User: The target is the DUF3846 domain-containing protein from Ammoniphilus.

Target sequence: MIKIMLKLPGQEQADPREVKSVQDLEKLMEGEFELTEDDQLPGIYILVNEEARGVKAHNFTIQSEGAHDWVYGPSVMLAMQDDQATSLTEQQIEQIHAYFASARMYK

Starting nanobody, numbered sequentially along the chain: QVQLQESGGGLVQPGGSLRLSCAASGSTFYIYQAGWYRQPPGKQREWVATISRSGRTKYADSVKGRFAISRDNAKNTVYLQMNDLKPEDTAVYYCNAFAGYSISWGQGTQVTVSS

The two are predicted to dock like this:
């Protein structure tokens, strides 16, 4: 069981969930996912469903290496330590909350 | 955690081709997502290409139209076909993969493109 954060389109903040498997991640993501990162969230991977692009609702915008991209549909955030998925720490959860508080300024 | 092994690197003339392979072993987990990265001499590692579980591909602008990433799920192997190679493609090439809640990296294979 690892603790992750789920951000849904139209919600201001991400909510905690617990997952046991990649299949649980696919259920939350409503499909297959790819891992990406945002420059402002080191150590945290953002799961994106590329099949949702232009099909499902816009969720939020990420910034990677100075480029912006849009995330569509549900998105999971999870921590990696030594290249293994781990539970988000309370500090990382606070970082995610702050991230989405500031991300509203771009809409 | 799966173990990844790159192969297929070498010395090639400009305009030539190479095919890199990245084979996964040491686990029953399928490669979920895989990518190729490269580290040119004296530079930081940079992204080259990504392939999703279903085969969706993405490429860095510098290689688009010249490189093709593919996968063979029965062999748990990812490939990078590199065509029209240029001196600036010289680098150590690394594959990575997400499988079984882990990201694994290969040891790298040297690609040298010289006139």

Advisor: All structures and outcomes here are computed predictions, not experimental measurements.

User: Rate Ser54→Asn/Tyr101→Met/Ile103→Leu in the binder: helps, hurts, or neutral?

Advisor: It is predicted to help, and becomes the running best. In CDR2, Asn54 hydrogen-bonds to target Glu51 instead of Glu32. In CDR3, flexible Met101 keeps much of tyrosine's packing and adds target Val22, while Leu103 stays against target Tyr45 and Met80. No single swap can be credited.

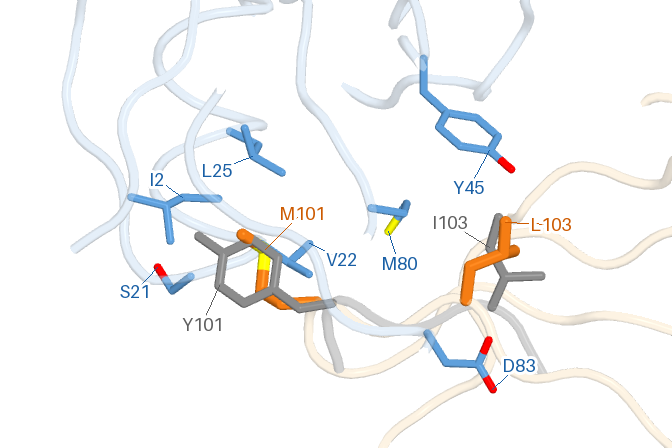
Tyr101→Met/Ile103→Leu near target Val22, Leu25, Tyr45 and Met80, with old side chains gray, new ones orange and target residues blue. Here and below, any dashes link polar atoms that lie close in one sampled model; the text counts only contacts that most of the models share.

User: I'm thinking about Asn54→Tyr/Arg56→Tyr/Ser104→Lys. Worth it?

Advisor: Probably not; binding is predicted to fall. Lys104 gains a salt bridge to target Asp83, but Tyr56 replaces the one to target Glu51 with a hydrogen bond, and Tyr54 leaves Glu51 for Glu32. Weaker pairing with this acidic patch may be the cost.

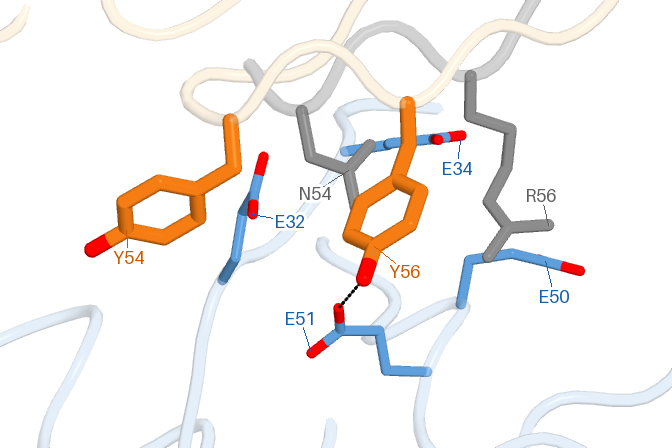
Arg56→Tyr/Asn54→Tyr beside target Glu32, Glu50 and Glu51.

User: Could Tyr32→Phe/Ser52→Met/Arg56→Lys give the binder a tighter hold?

Advisor: No, a looser hold is predicted. CDR1's Phe32 packs much as tyrosine did but, lacking the hydroxyl, loses hydrogen bonds to target Glu26 and the Phe33 backbone. Lys56 keeps the bridge to target Glu51, and Met52 adds packing on target Phe33, apparently without compensating.

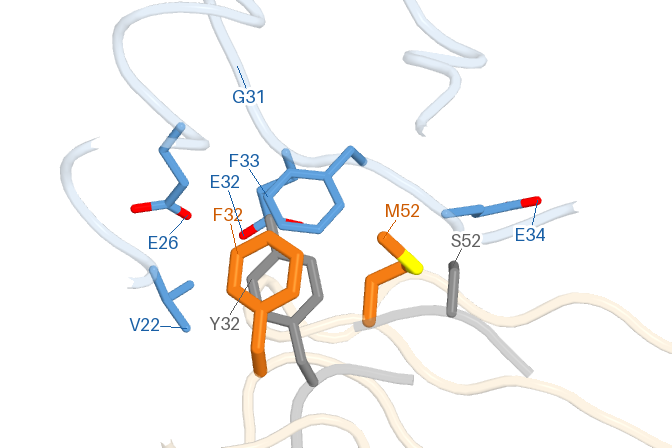
Tyr32→Phe/Ser52→Met with target Glu26, Phe33 and Glu34.

User: What's the likely effect of Phe29→Tyr/Tyr30→Arg/Gln33→Asn?

Advisor: Likely a gain in binding, making this the running best. Binder positions 29 and 30 had no stable contacts; now Tyr29 rests on target Val22, and Arg30 forms salt bridges with target Glu26 and Glu32. The shorter Asn33 preserves the hydrogen bond to the target's Leu35 backbone. Added positive charge plausibly suits this acidic surface.

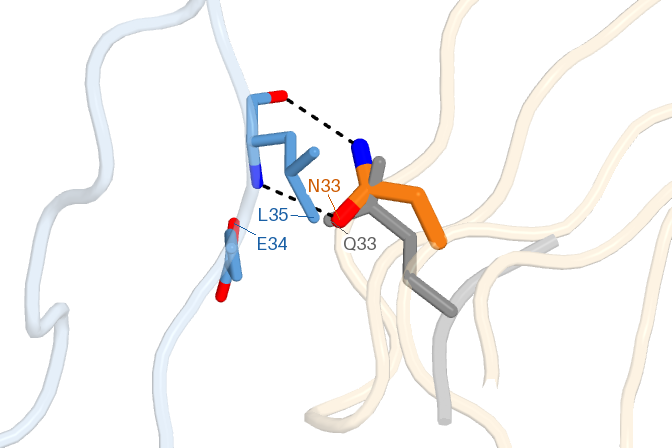
Gln33→Asn beside target Glu34 and Leu35.

User: How would you characterise the impact of Arg30→Ile/Tyr32→Glu/Ser52→His/Phe98→Tyr on the bound state?

Advisor: It is predicted to be strongly destabilised, with no reliable binding mode, so explanations are tentative. Losing Arg30 removes its salt bridges, and the binder's new glutamate would face target Glu26 and Glu32, inviting repulsion.

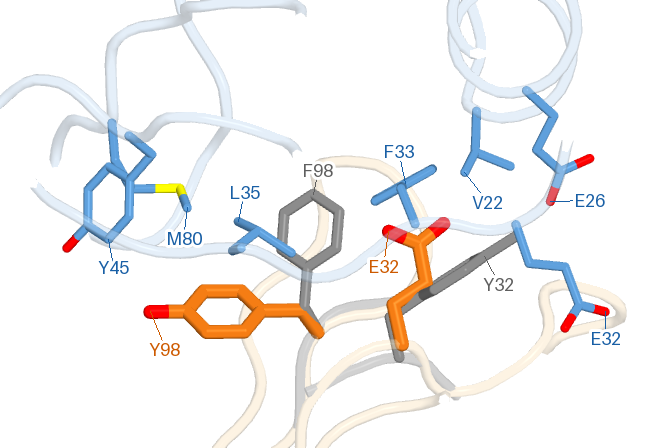
Tyr32→Glu/Phe98→Tyr overlaid on the earlier design's pose, near target Glu26, Glu32, Phe33 and Met80.

User: Does Arg56→Ser/Phe98→Tyr/Gly100→Met help, hurt, or do neither?

Advisor: It is predicted to hurt badly, and the model cannot place the binder convincingly. Serine cannot keep Arg56's salt bridge to target Glu50. Tyr98 would bring a hydroxyl to the greasy patch of target Phe33, Leu35 and Met80, and Met100 might crowd the loop.

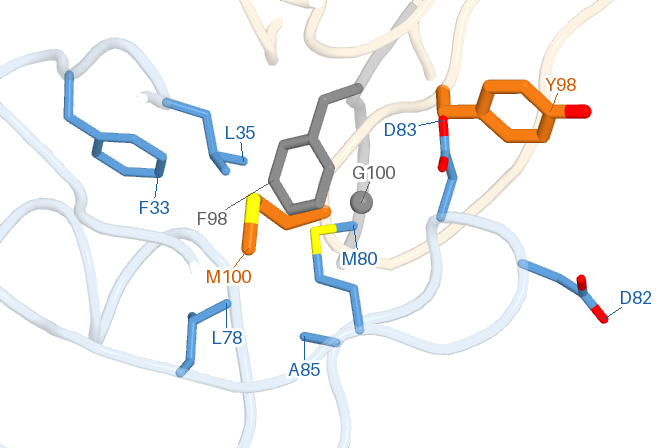
Phe98→Tyr/Gly100→Met near target Phe33, Leu35 and Met80.

User: Is Tyr29→Lys/Tyr32→Ser/Arg53→Asp/Leu103→Ser worth trying?

Advisor: Probably not; a steep fall in binding is predicted, with no trustworthy pose. Binder Arg53 paired with target Glu32, which aspartate would repel. The serines would also give up much of the packing surface that Tyr32 and Leu103 supplied.

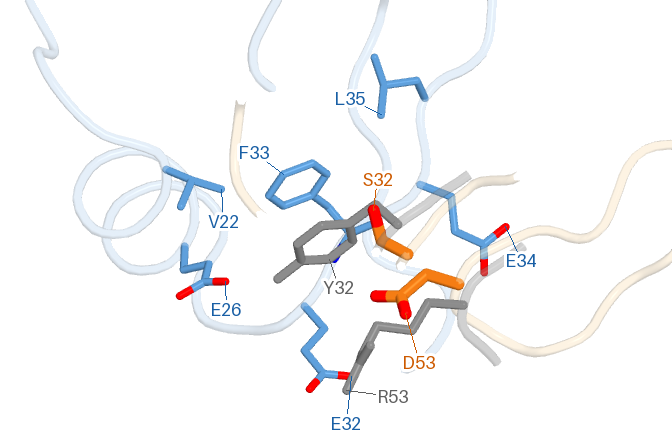
Tyr32→Ser/Arg53→Asp overlaid on the earlier design's pose, near target Glu26, Glu32 and Phe33.

User: Might Tyr32→Val/Asn33→Arg/Ser102→His tighten the hold?

Advisor: No, a much looser hold is predicted. Val32 touches target Val22 and Phe33 but loses the hydrogen bond to Glu26. Arg33 loses the bond to the target's Leu35 backbone and gains no salt bridge, while His102 lies against target Gln84 as serine did. The missing hydrogen bonds may explain it.

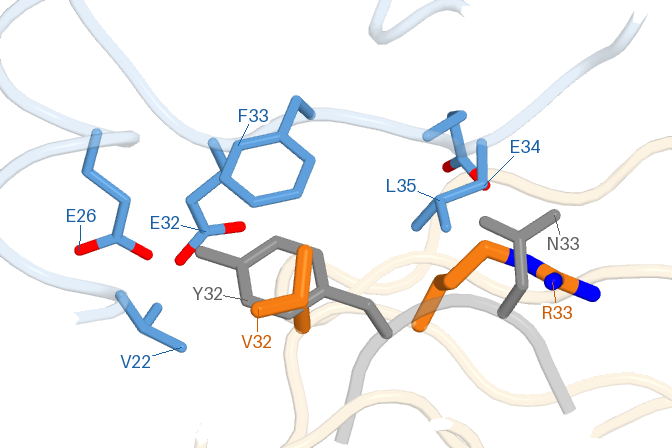
Tyr32→Val/Asn33→Arg with target Glu26, Phe33, Glu34 and Leu35.

User: What is Asn54→Ile/Arg56→Asn/Phe98→Trp likely to do?

Advisor: Likely no real change in binding, so the running best stands. Trp98 stays on target Leu35 and Met80, exchanging Phe33 for Ala85. Asn56 gives up the salt bridge to target Glu50, while Ile54 packs against Glu50 and Glu34. Gains and losses may cancel.

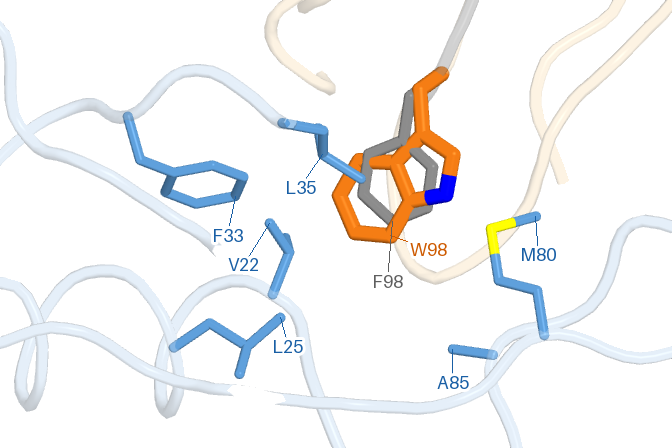
Phe98→Trp among target Phe33, Leu35, Met80 and Ala85.

User: How does Tyr32→Ile/Phe98→Trp/Met101→Ala affect the bound state?

Advisor: It is predicted to be severely destabilised, leaving the binder's placement uncertain. Trp98 was tolerated in the previous mutant, so suspicion falls on the others. Ile32 cannot hydrogen-bond to target Glu26, and Ala101 is probably too short to cover target Ile2, Val22 and Leu25.

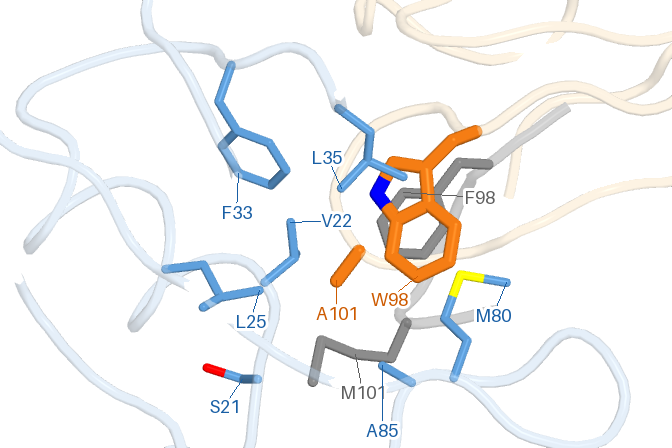
Met101→Ala/Phe98→Trp near target Val22, Leu25, Leu35 and Met80.

User: Rate Asn33→Met/Arg56→Tyr/Leu103→His: helps, hurts, or neutral?

Advisor: It hurts greatly, by prediction. Met33 loses the hydrogen bond to the target's Leu35 backbone, and Tyr56 finds no lasting partner where arginine paired with target Glu50. His103 keeps the backbone bond to target Asp83 and touches Met80, though its polar ring may suit that spot poorly.

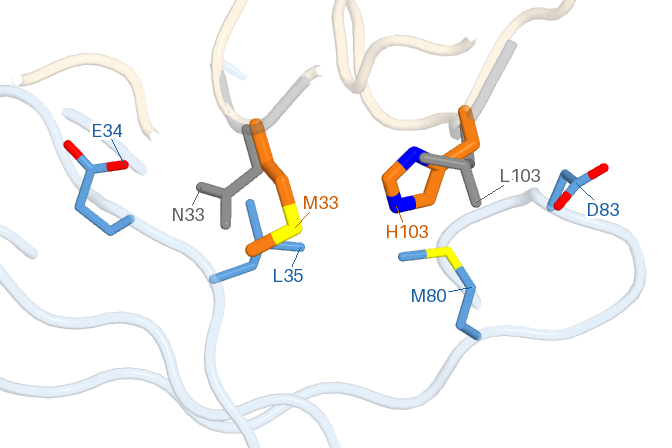
Leu103→His/Asn33→Met with target Glu34, Leu35, Met80 and Asp83.

User: I'm considering Tyr29→Phe/Tyr32→Arg/Asn54→Thr/Leu103→Ile. Worth it?

Advisor: Probably, yes. A gain in binding is predicted, and this becomes the running best. Arg32 gives up target Glu26 but forms a salt bridge with Glu32 and hydrogen-bonds to the Phe33 backbone, seemingly matching both charge and shape. Thr54 packs against target Glu50, Ile103 reaches target Leu35 and Met80, and Phe29 stays on target Val22. Their separate contributions are unknown.

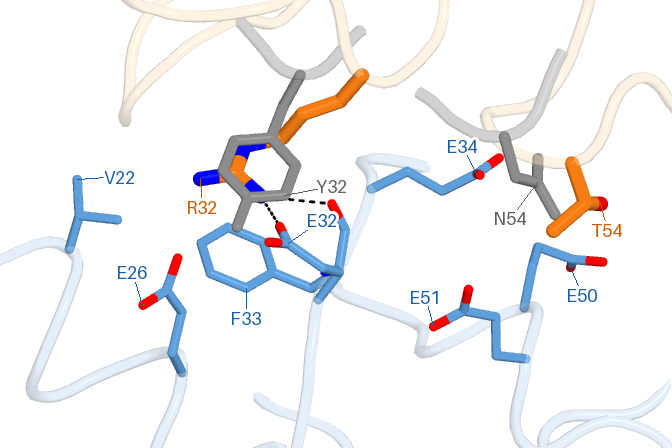
Tyr32→Arg/Asn54→Thr with target Glu32, Phe33, Glu34 and Glu50.

User: Could Arg32→Ile/Phe98→Asp/Ile103→Asn strengthen the grip?

Advisor: No, a far weaker grip is predicted, without a dependable pose. Ile32 cannot keep arginine's polar bonds. Asp98 and Asn103 would set polar groups against target Leu35 and Met80, where shedding water is probably costly.

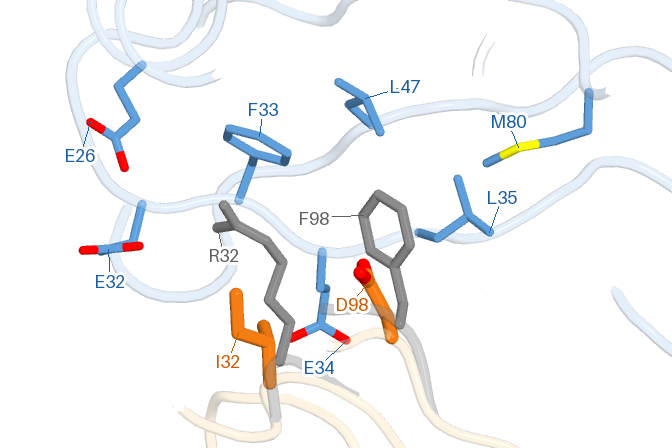
Phe98→Asp/Arg32→Ile overlaid on the earlier design's pose, near target Glu32, Phe33, Leu35 and Met80.

User: What's the likely effect of Phe29→Tyr/Ser102→Thr/Ile103→Leu?

Advisor: Likely a gain in binding, giving a new running best. Thr102 packs against target Asp83 and hydrogen-bonds to Gln84, which serine merely lay against. Leu103 exchanges target Met80 for Tyr45 and keeps its backbone bond, while Tyr29 leaves target Val22. A better-seated CDR3 may be responsible.

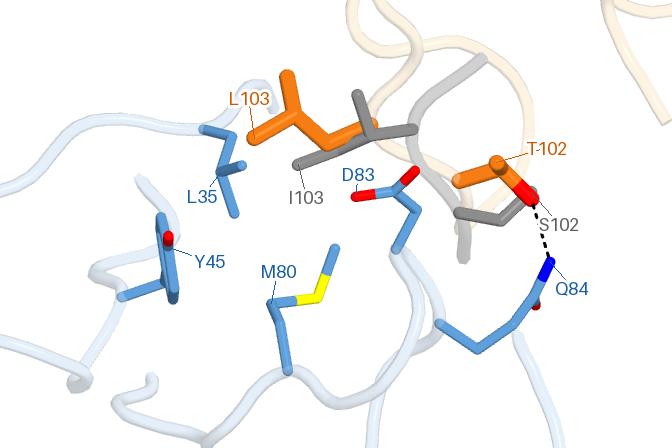
Ile103→Leu/Ser102→Thr with target Leu35, Tyr45, Asp83 and Gln84.

User: How would you characterise the bound state after Ser52→Thr/Arg53→Gly/Phe98→Val?

Advisor: It is predicted to be greatly destabilised. Phe98 spanned target Phe33, Glu34, Leu35 and Leu47, whereas the smaller valine reaches only Leu35. Gly53 keeps a backbone bond to target Glu34 but loses the salt bridge to Glu51. Thr52's added packing on Glu34 apparently cannot compensate.

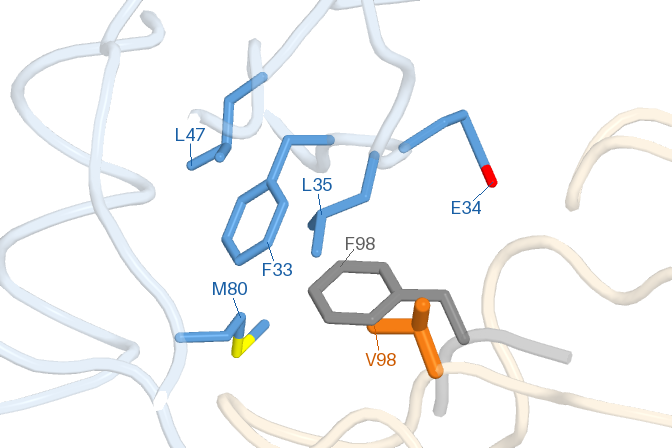
Phe98→Val beside target Phe33, Leu35 and Leu47.

User: Does Arg56→Ile/Phe98→Met/Thr102→Ile/Leu103→Pro help, hurt, or do neither?

Advisor: It is predicted to hurt severely, and no credible pose emerges. The isoleucines cannot keep Arg56's salt bridges to target Glu50 and Asp69 or Thr102's hydrogen bond to target Gln84. Met98 lacks the aromatic ring, and proline has no backbone NH, which could break the pairing with target Asp83.

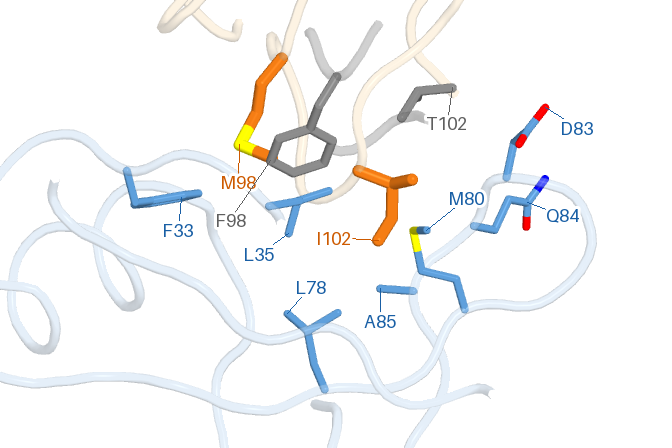
Thr102→Ile/Phe98→Met near target Phe33, Leu35, Asp83 and Gln84.

User: Which design is best overall, and what does this target want?

Advisor: The mutant that added Phe29→Tyr/Ser102→Thr/Ile103→Leu to the earlier gains is best. It is predicted to bind far better than the start, with a confidently modelled interface.

Its sequence: QVQLQESGGGLVQPGGSLRLSCAASGSTYRIRNAGWYRQPPGKQREWVATISRTGRTKYADSVKGRFAISRDNAKNTVYLQMNDLKPEDTAVYYCNAFAGMTLSWGQGTQVTVSS

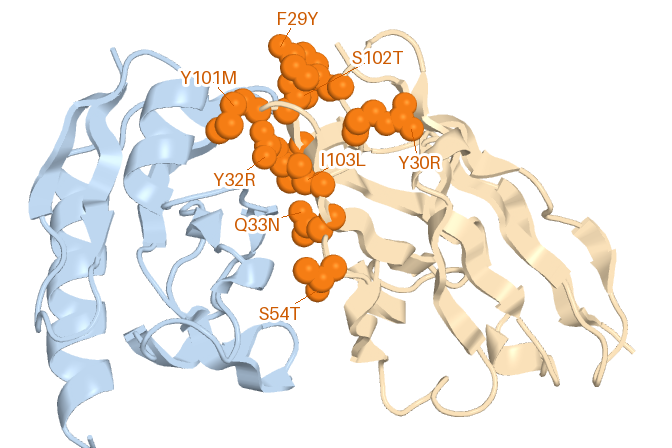
The whole final complex, with the target pale blue, the binder pale orange and side chains that differ from the start as orange spheres.

The predictions favor a hydrophobic CDR3 flanked by positive charge, though swaps always came in groups, so individual preferences are inferences. Binder position 98 suits phenylalanine, or perhaps tryptophan, against target Leu35 and its neighbours. Met101 covers target Val22 and Leu25, Thr102 bonds to target Gln84, and leucine or isoleucine at 103 supplies packing while its backbone pairs with target Asp83.

In CDR1, they favor arginine or tyrosine at 32, both able to pack and hydrogen-bond, and asparagine or glutamine at 33 for the target's Leu35 backbone. In CDR2, binder Arg53, Arg56 and Lys58 complement target Glu51, Glu50 and Asp69, although Arg56 was lost in one neutral mutant.

They argue against acids facing the target's glutamates, small or purely hydrophobic residues at 32, smaller or more polar ones at 98, alanine at 101, and polar residues or proline at 103.